Scientist: The target is tRNA pseudouridine synthase C from Oceanospirillales, possibly just one domain of it.

Its sequence is: MNQHAELNQLLVKLEAEMRAWSLWSATPPSASALQSTQPFCIDTLSFWEWVQWLMLPRFKQMIELKQRLPQGSNITPMAEEVILNAKIKSDKLIDYFSALDQLLSKSH

The starting minibinder, 67 residues long, is: SKEEKIEIIKKLIERPKNNPEYKYVLFFLDPPNAEEFEPDIFEEGAYRVPIKIVIEDLEELLKKLEQ

Predicted structure:
Amino acid sequence: MNQHAELNQLLVKLEAEMRAWSLWSATPPSASALQSTQPFCIDTLSFWEWVQWLMLPRFKQMIELKQRLPQGSNITPMAEEVILNAKIKSDKLIDYFSALDQLLSKSH
Amino acid sequence: SKEEKIEIIKKLIERPKNNPEYKYVLFFLDPPNAEEFEPDIFEEGAYRVPIKIVIEDLEELLKKLEQ
Repeated sequence: MNQHAELNQLLVKLEAEMRAWSLWSATPPSASALQSTQPFCIDTLSFWEWVQWLMLPRFKQMIELKQRLPQGSNITPMAEEVILNAKIKSDKLIDYFSALDQLLSKSH
Repeated sequence: SKEEKIEIIKKLIERPKNNPEYKYVLFFLDPPNAEEFEPDIFEEGAYRVPIKIVIEDLEELLKKLEQ
């Protein structure tokens, strides 16, 4: 399976798990919140808003446009801290972020 | 909450000290100080920024939040 196909499978699984844990929102953040210059937009968004409204659409766009994926992503540390702090007991969420980081470590 | 964000920020500042694999943070918009650090640019709208630069920004944000 090529790298874009693996990414697409991870994105689908991640969205499904976020929906299952009520981490998916119907209301987009404000335009100014999405333009934060802080890591993960941590000053203006929740981590799940960053995933849903920034990360997922960008990766989907990269797949659709056949663009190269970024190398050296390290999203798992942020995900672990958020999940532990909120006491989310999904067995899958951290695994999906870890698989994503591993996939992007092999990016050309 | 603000208090939860402060705790998470503190953890993010500390993790790289014991995790040499944690070298970069992915940005989907122009990172702050891009002109100073020339972050790696891959394809449209995605950058990776060295964790050292990110920590400096997080430390400044933490000071503002704790005022």

Where does it sit?

Colleague: Across the target's Ser36 to Asp43 loop, its Gln67 to Asn74 loop, and helical surfaces around Trp50 and Met78. Every structure and outcome here comes from prediction, and none from measurement.

Scientist: In the first round, do the binder changes Leu26Asn and Arg48His weaken or strengthen its grip?

Colleague: They weaken the predicted grip. Leu26 lay against target Phe59, Pro70 and Ser73, and Arg48 hydrogen-bonded to the backbone of target Gln71. The variant cannot be placed reliably, so its new contacts are unknown.

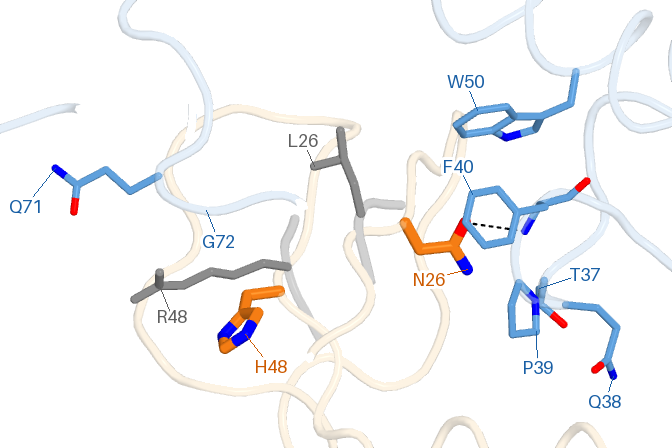
Leu26Asn and Arg48His near target Phe40 and Gln71, with old side chains gray, new ones orange and target residues blue. Each close-up shows one of several predicted models, with close polar atoms joined by dashes; the text counts only contacts that most of the models share.

Scientist: Does a variant with Leu26Tyr and Phe27Thr retain less affinity than the start?

Colleague: Yes, less is predicted, again without a dependable pose. Tyrosine may crowd the leucine's site, while threonine removes a ring that rested on target Gln38 and Pro39.

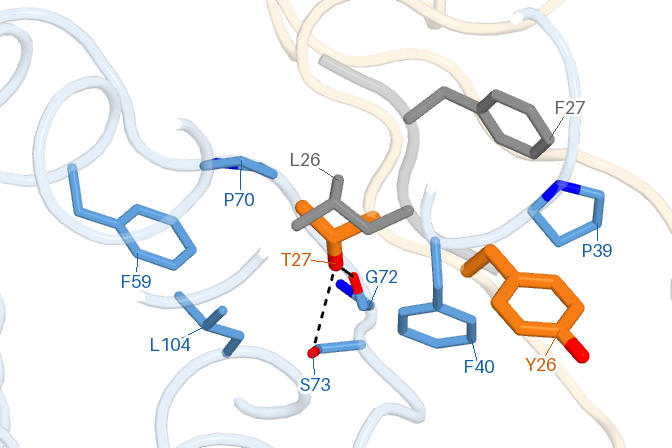
Leu26Tyr and Phe27Thr near target Pro39, Phe59 and Pro70.

Scientist: Tell me whether Leu26Trp, Pro31Glu, Glu44Arg and Arg48Tyr affect binding.

Colleague: They seem to: modelled binding weakens. The binder shifts, Trp26 meets target Pro39 and Phe40 instead of the leucine's partners, and position 48 loses target Gln71. Arg44 lands against target Arg68, possibly repelling it. Position 31 has no lasting contact either way.

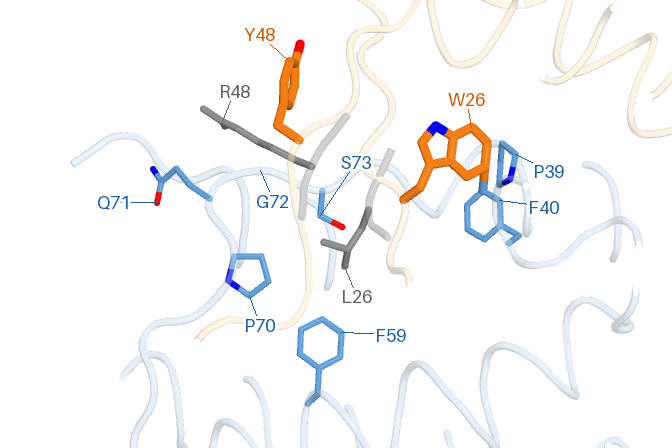
Leu26Trp and Arg48Tyr with target Pro39, Phe40 and Gln71.

Scientist: Does Arg48Tyr alone strengthen or weaken the complex?

Colleague: It weakens the predicted complex. Tyrosine keeps the backbone hydrogen bond to target Gln71 and adds one to target Gly72, so local contacts don't explain it. Elsewhere, binder Leu61 loses target Gln38.

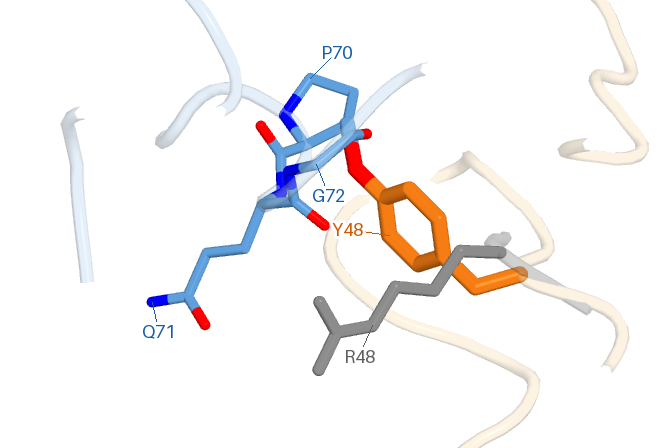
Arg48Tyr beside target Pro70, Gln71 and Gly72.

Scientist: Does Leu12Tyr leave binding better or worse?

Colleague: Far better by prediction, and this becomes the working design. On the first helix, leucine touched target Met78, whereas tyrosine also reaches target Phe40 and Pro77. The ring probably covers more nonpolar surface.

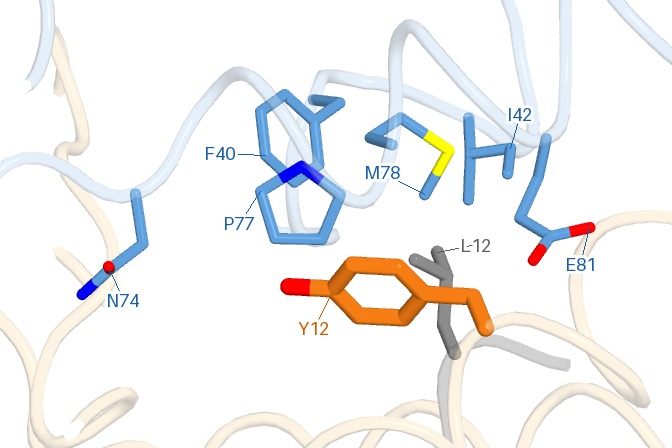
Leu12Tyr among target Phe40, Pro77 and Met78.

Scientist: Does Phe27Tyr loosen or tighten the grip?

Colleague: Neither: the computed grip is essentially unchanged, so Phe27 stays. On the first strand, tyrosine keeps target Pro39 but loses target Gln38, and its hydroxyl brings no evident benefit.

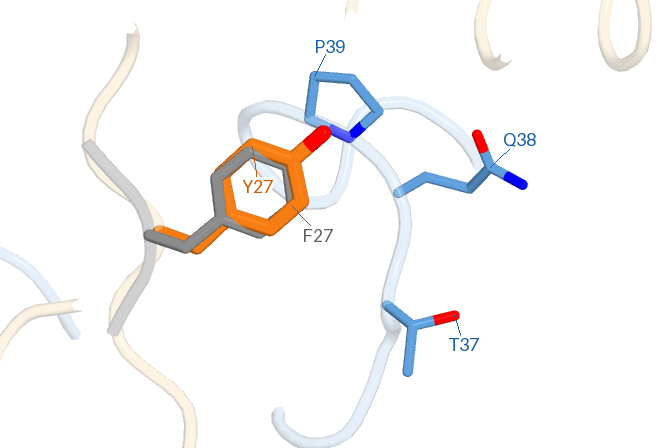
Phe27Tyr beside target Gln38 and Pro39.

Scientist: With Lys11Ile, Asp30Gly, Glu43Arg and Leu58Arg, is less affinity retained?

Colleague: Yes, far less is expected, and the binder has no trustworthy placement. Arg58 puts a charge where leucine met target Pro39, and Ile11 removes one beside target Glu81. Either could hurt, but the four changes can't be separated.

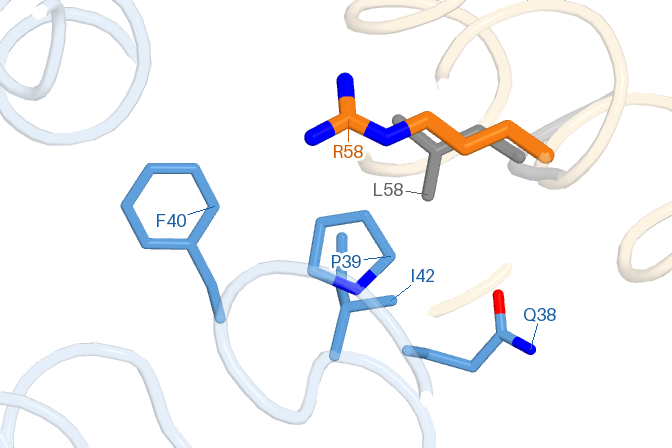
Leu58Arg near target Gln38, Pro39 and Phe40.

Scientist: Tell me whether Phe28Glu with Pro32Val affects binding.

Colleague: Apparently so: predicted binding weakens. The loop residue Phe28 nestled among target Trp50, Met55, Arg58 and Phe59. Glutamate holds none of them, plausibly because a carboxylate suits that largely nonpolar patch poorly. Val32 only grazes target Thr37, where proline rested.

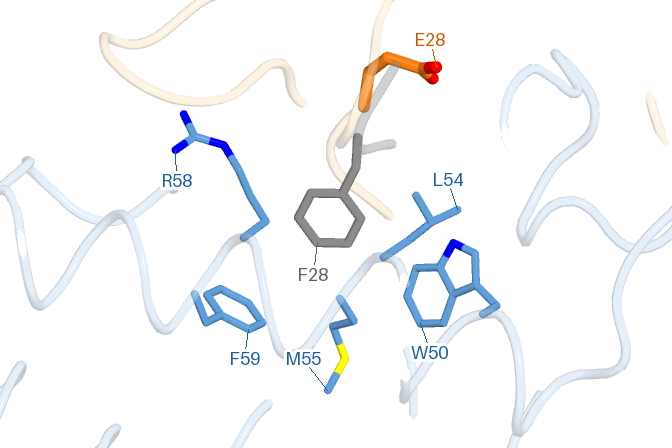
Phe28Glu with target Trp50, Met55, Arg58 and Phe59.

Scientist: Do Phe27Tyr, Asp30Arg, Pro32Lys and Leu61Tyr strengthen or weaken the complex?

Colleague: They strengthen it in the model, and all are carried forward. On the second helix, Tyr61 lies against target Ile42 and Asp43, where leucine met target Gln38 and Asp43. Tyr27 keeps phenylalanine's partners, while Arg30 and Lys32 only brush the target loop around Thr37. No single change can take the credit.

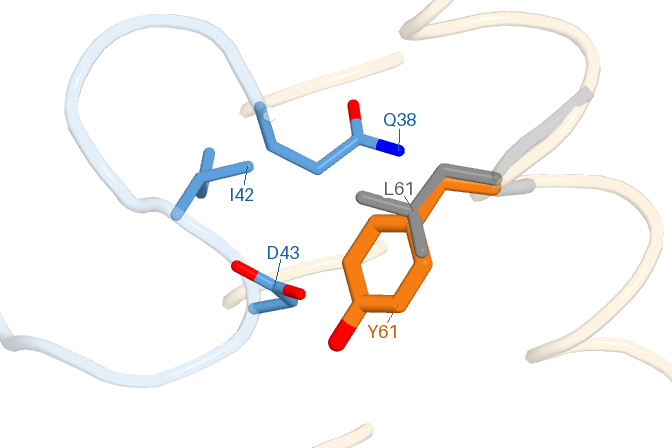
Leu61Tyr beside target Gln38, Ile42 and Asp43.

Scientist: Is binding better or worse with Glu7Lys?

Colleague: Neither; predicted binding looks about equal, so Glu7 stays. Its hydrogen bond to target Asn85 gives way to a glancing touch, suggesting that bond matters little.

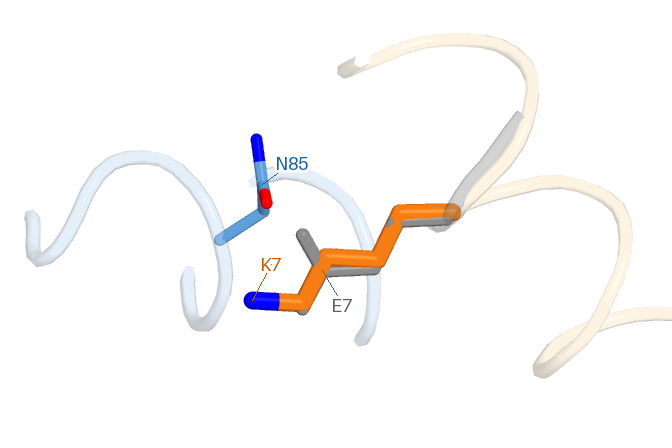
Glu7Lys beside target Asn85.

Scientist: Does Tyr12Leu weaken or strengthen the grip?

Colleague: It strengthens the predicted grip and is kept. By now tyrosine touches target Pro77 and Met78 but no longer target Phe40, and leucine covers the same pair. The ring's earlier advantage may have depended on the surrounding design.

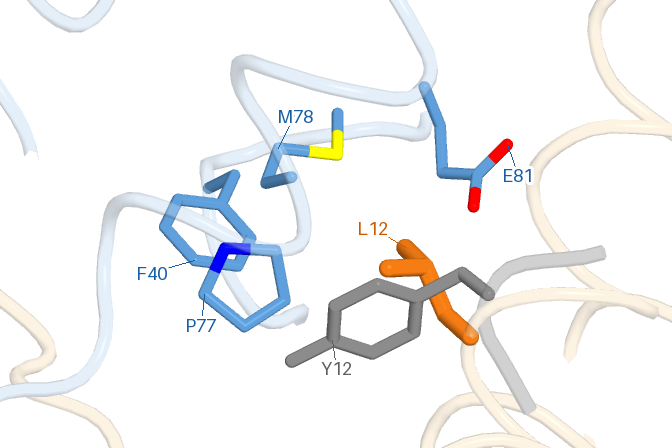
Tyr12Leu near target Phe40, Pro77 and Met78.

Scientist: Does a variant with Leu29Asn, Phe42Ile, Arg48Gln and Asp57Met retain less affinity than the working design?

Colleague: Yes, far less by prediction. Leu29 fitted among target Leu34, Ser36, Cys41 and Leu54, and asparagine trades that packing for backbone hydrogen bonds and contact with target Gln35. Met57 meets target Pro39 but loses a backbone hydrogen bond to target Gln38. Positions 42 and 48 keep their partners, so the other two look likelier causes.

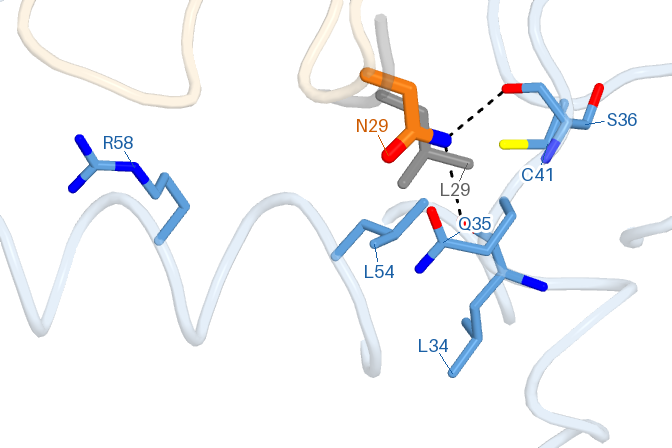
Leu29Asn among target Leu34, Ser36, Cys41 and Leu54.

Scientist: Tell me whether Glu4Arg and Ala46Val affect binding.

Colleague: They seem to: computed binding improves, and both join the working design. On the third strand, alanine scarcely reached target Met62 and Pro70, while valine presses against both and target Arg58, probably filling a gap. The backbone of binder Gly45 also gains a hydrogen bond to that arginine. Arg4 touches target Asn85 as glutamate did, but may contribute too.

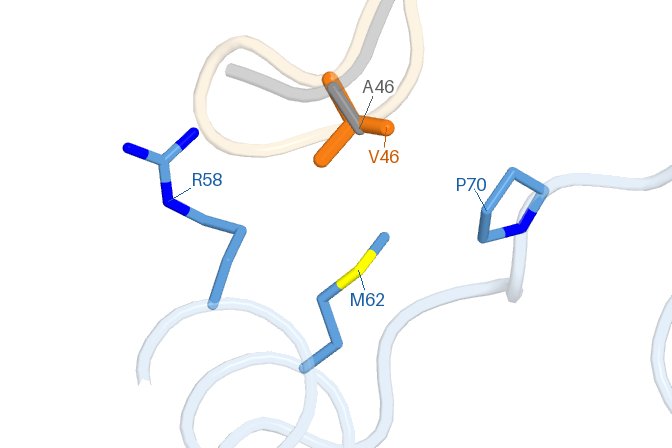
Ala46Val with target Arg58, Met62 and Pro70.

Scientist: Do Leu26Trp, Tyr27Ile, Leu29Gly and Tyr61Leu strengthen or weaken the complex?

Colleague: They greatly weaken the modelled complex. Gly29 gives up all the leucine's packing, Ile27 loses target Gln38, and Leu61 keeps only target Asp43. Trp26 adds contacts with target Gln71 and Gly72, but any benefit appears outweighed.

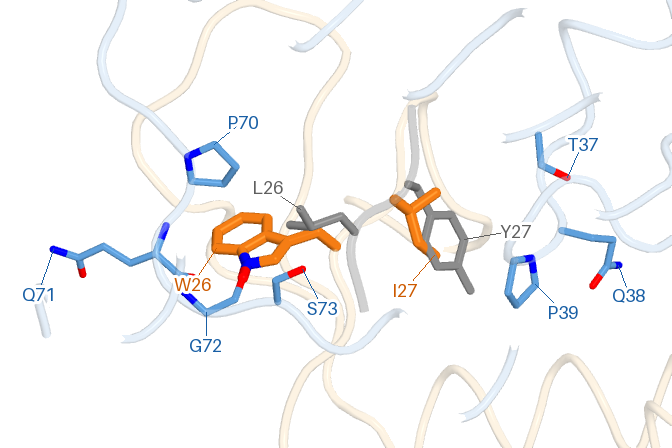
Leu26Trp and Tyr27Ile near target Gln38, Pro39, Pro70 and Gly72.

Scientist: Do Arg15Leu and Asp57Met leave binding better or worse?

Colleague: Far worse, the prediction says. Leu15 still touches target Pro77 but cannot form arginine's salt bridges with target Glu80 and Glu81. Met57 again loses the bond to target Gln38, so the cost of those bridges alone is unclear.

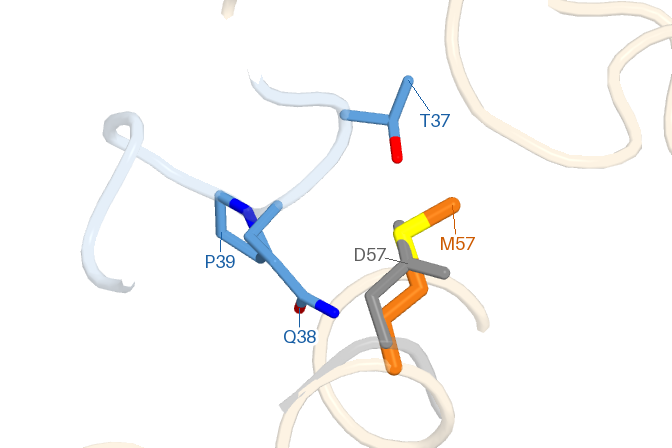
Asp57Met near target Thr37, Gln38 and Pro39.

Scientist: Does Tyr27Phe weaken or strengthen the grip?

Colleague: It sharply weakens the predicted grip. Both rings rest on target Gln38 and Pro39, but binder Leu29 slips away from target Leu34, Ser36 and Cys41. The hydroxyl may support that loop indirectly, though only in some settings, since adding it alone earlier made no difference.

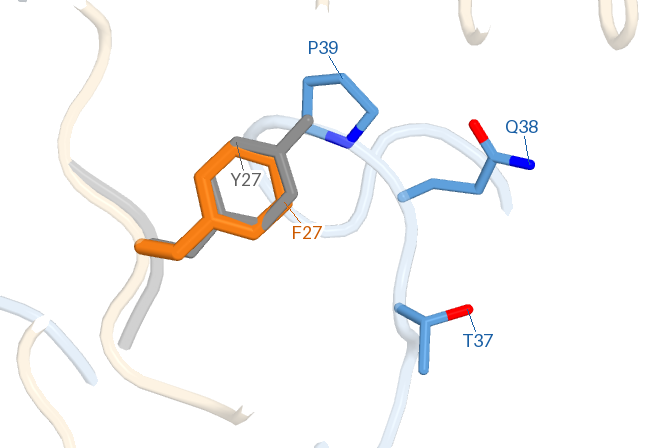
Tyr27Phe beside target Gln38 and Pro39.

Scientist: Is less affinity retained with Asp57Met alone?

Colleague: Yes, far less is predicted. Position 57 swaps its backbone hydrogen bond to target Gln38 for packing against target Pro39, and binder Leu29 again loses those same partners. Methionine has the same backbone, so its longer side chain may disturb how this region sits.

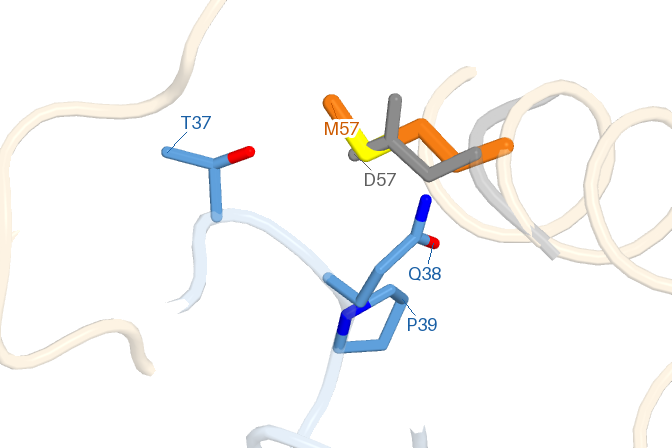
Asp57Met beside target Gln38 and Pro39.

Scientist: Which design ranks highest overall?

Colleague: The one carrying Glu4Arg, Phe27Tyr, Asp30Arg, Pro32Lys, Ala46Val and Leu61Tyr. It is predicted to bind far better than the start, with a confidently modelled interface.

Its sequence is: SKERKIEIIKKLIERPKNNPEYKYVLYFLRPKNAEEFEPDIFEEGVYRVPIKIVIEDLEEYLKKLEQ

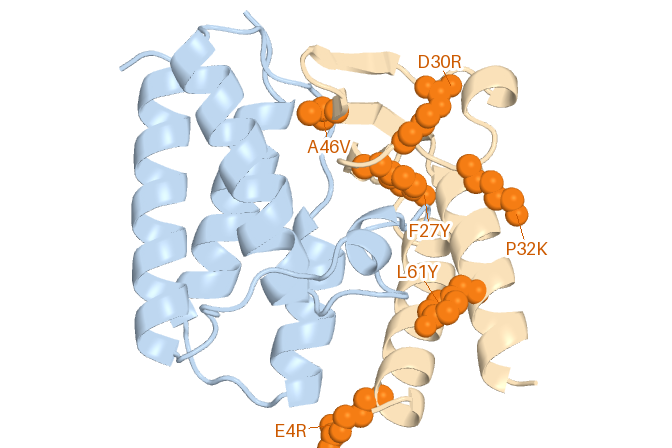
The whole final complex, with the target pale blue, the binder pale orange and side chains that differ from the start as orange spheres.

Scientist: What does this target want from a binder?

Colleague: The predictions favor a nonpolar centre: binder Leu26 against target Pro70, Phe28 in the patch around target Trp50, and Leu29 by target Leu34 and Cys41. Along the target's Gln38 loop, they favor binder Tyr27, Asp57 and Leu58, with Tyr61 reaching target Ile42. Valine at 46 suits target Met62, and arginine at 15 complements target Glu80 and Glu81. Position 12 should cover target Pro77 and Met78, with leucine preferred in the final setting. Of these, only positions 12, 27 and 57 are changed singly, so the other preferences are less certain.

The predictions disfavor methionine at 57, tyrosine in place of Arg48 and, in the final setting, phenylalanine at 27. Grouped changes also argue against asparagine or large rings at 26, charge at 28 or 58, and a polar or absent side chain at 29.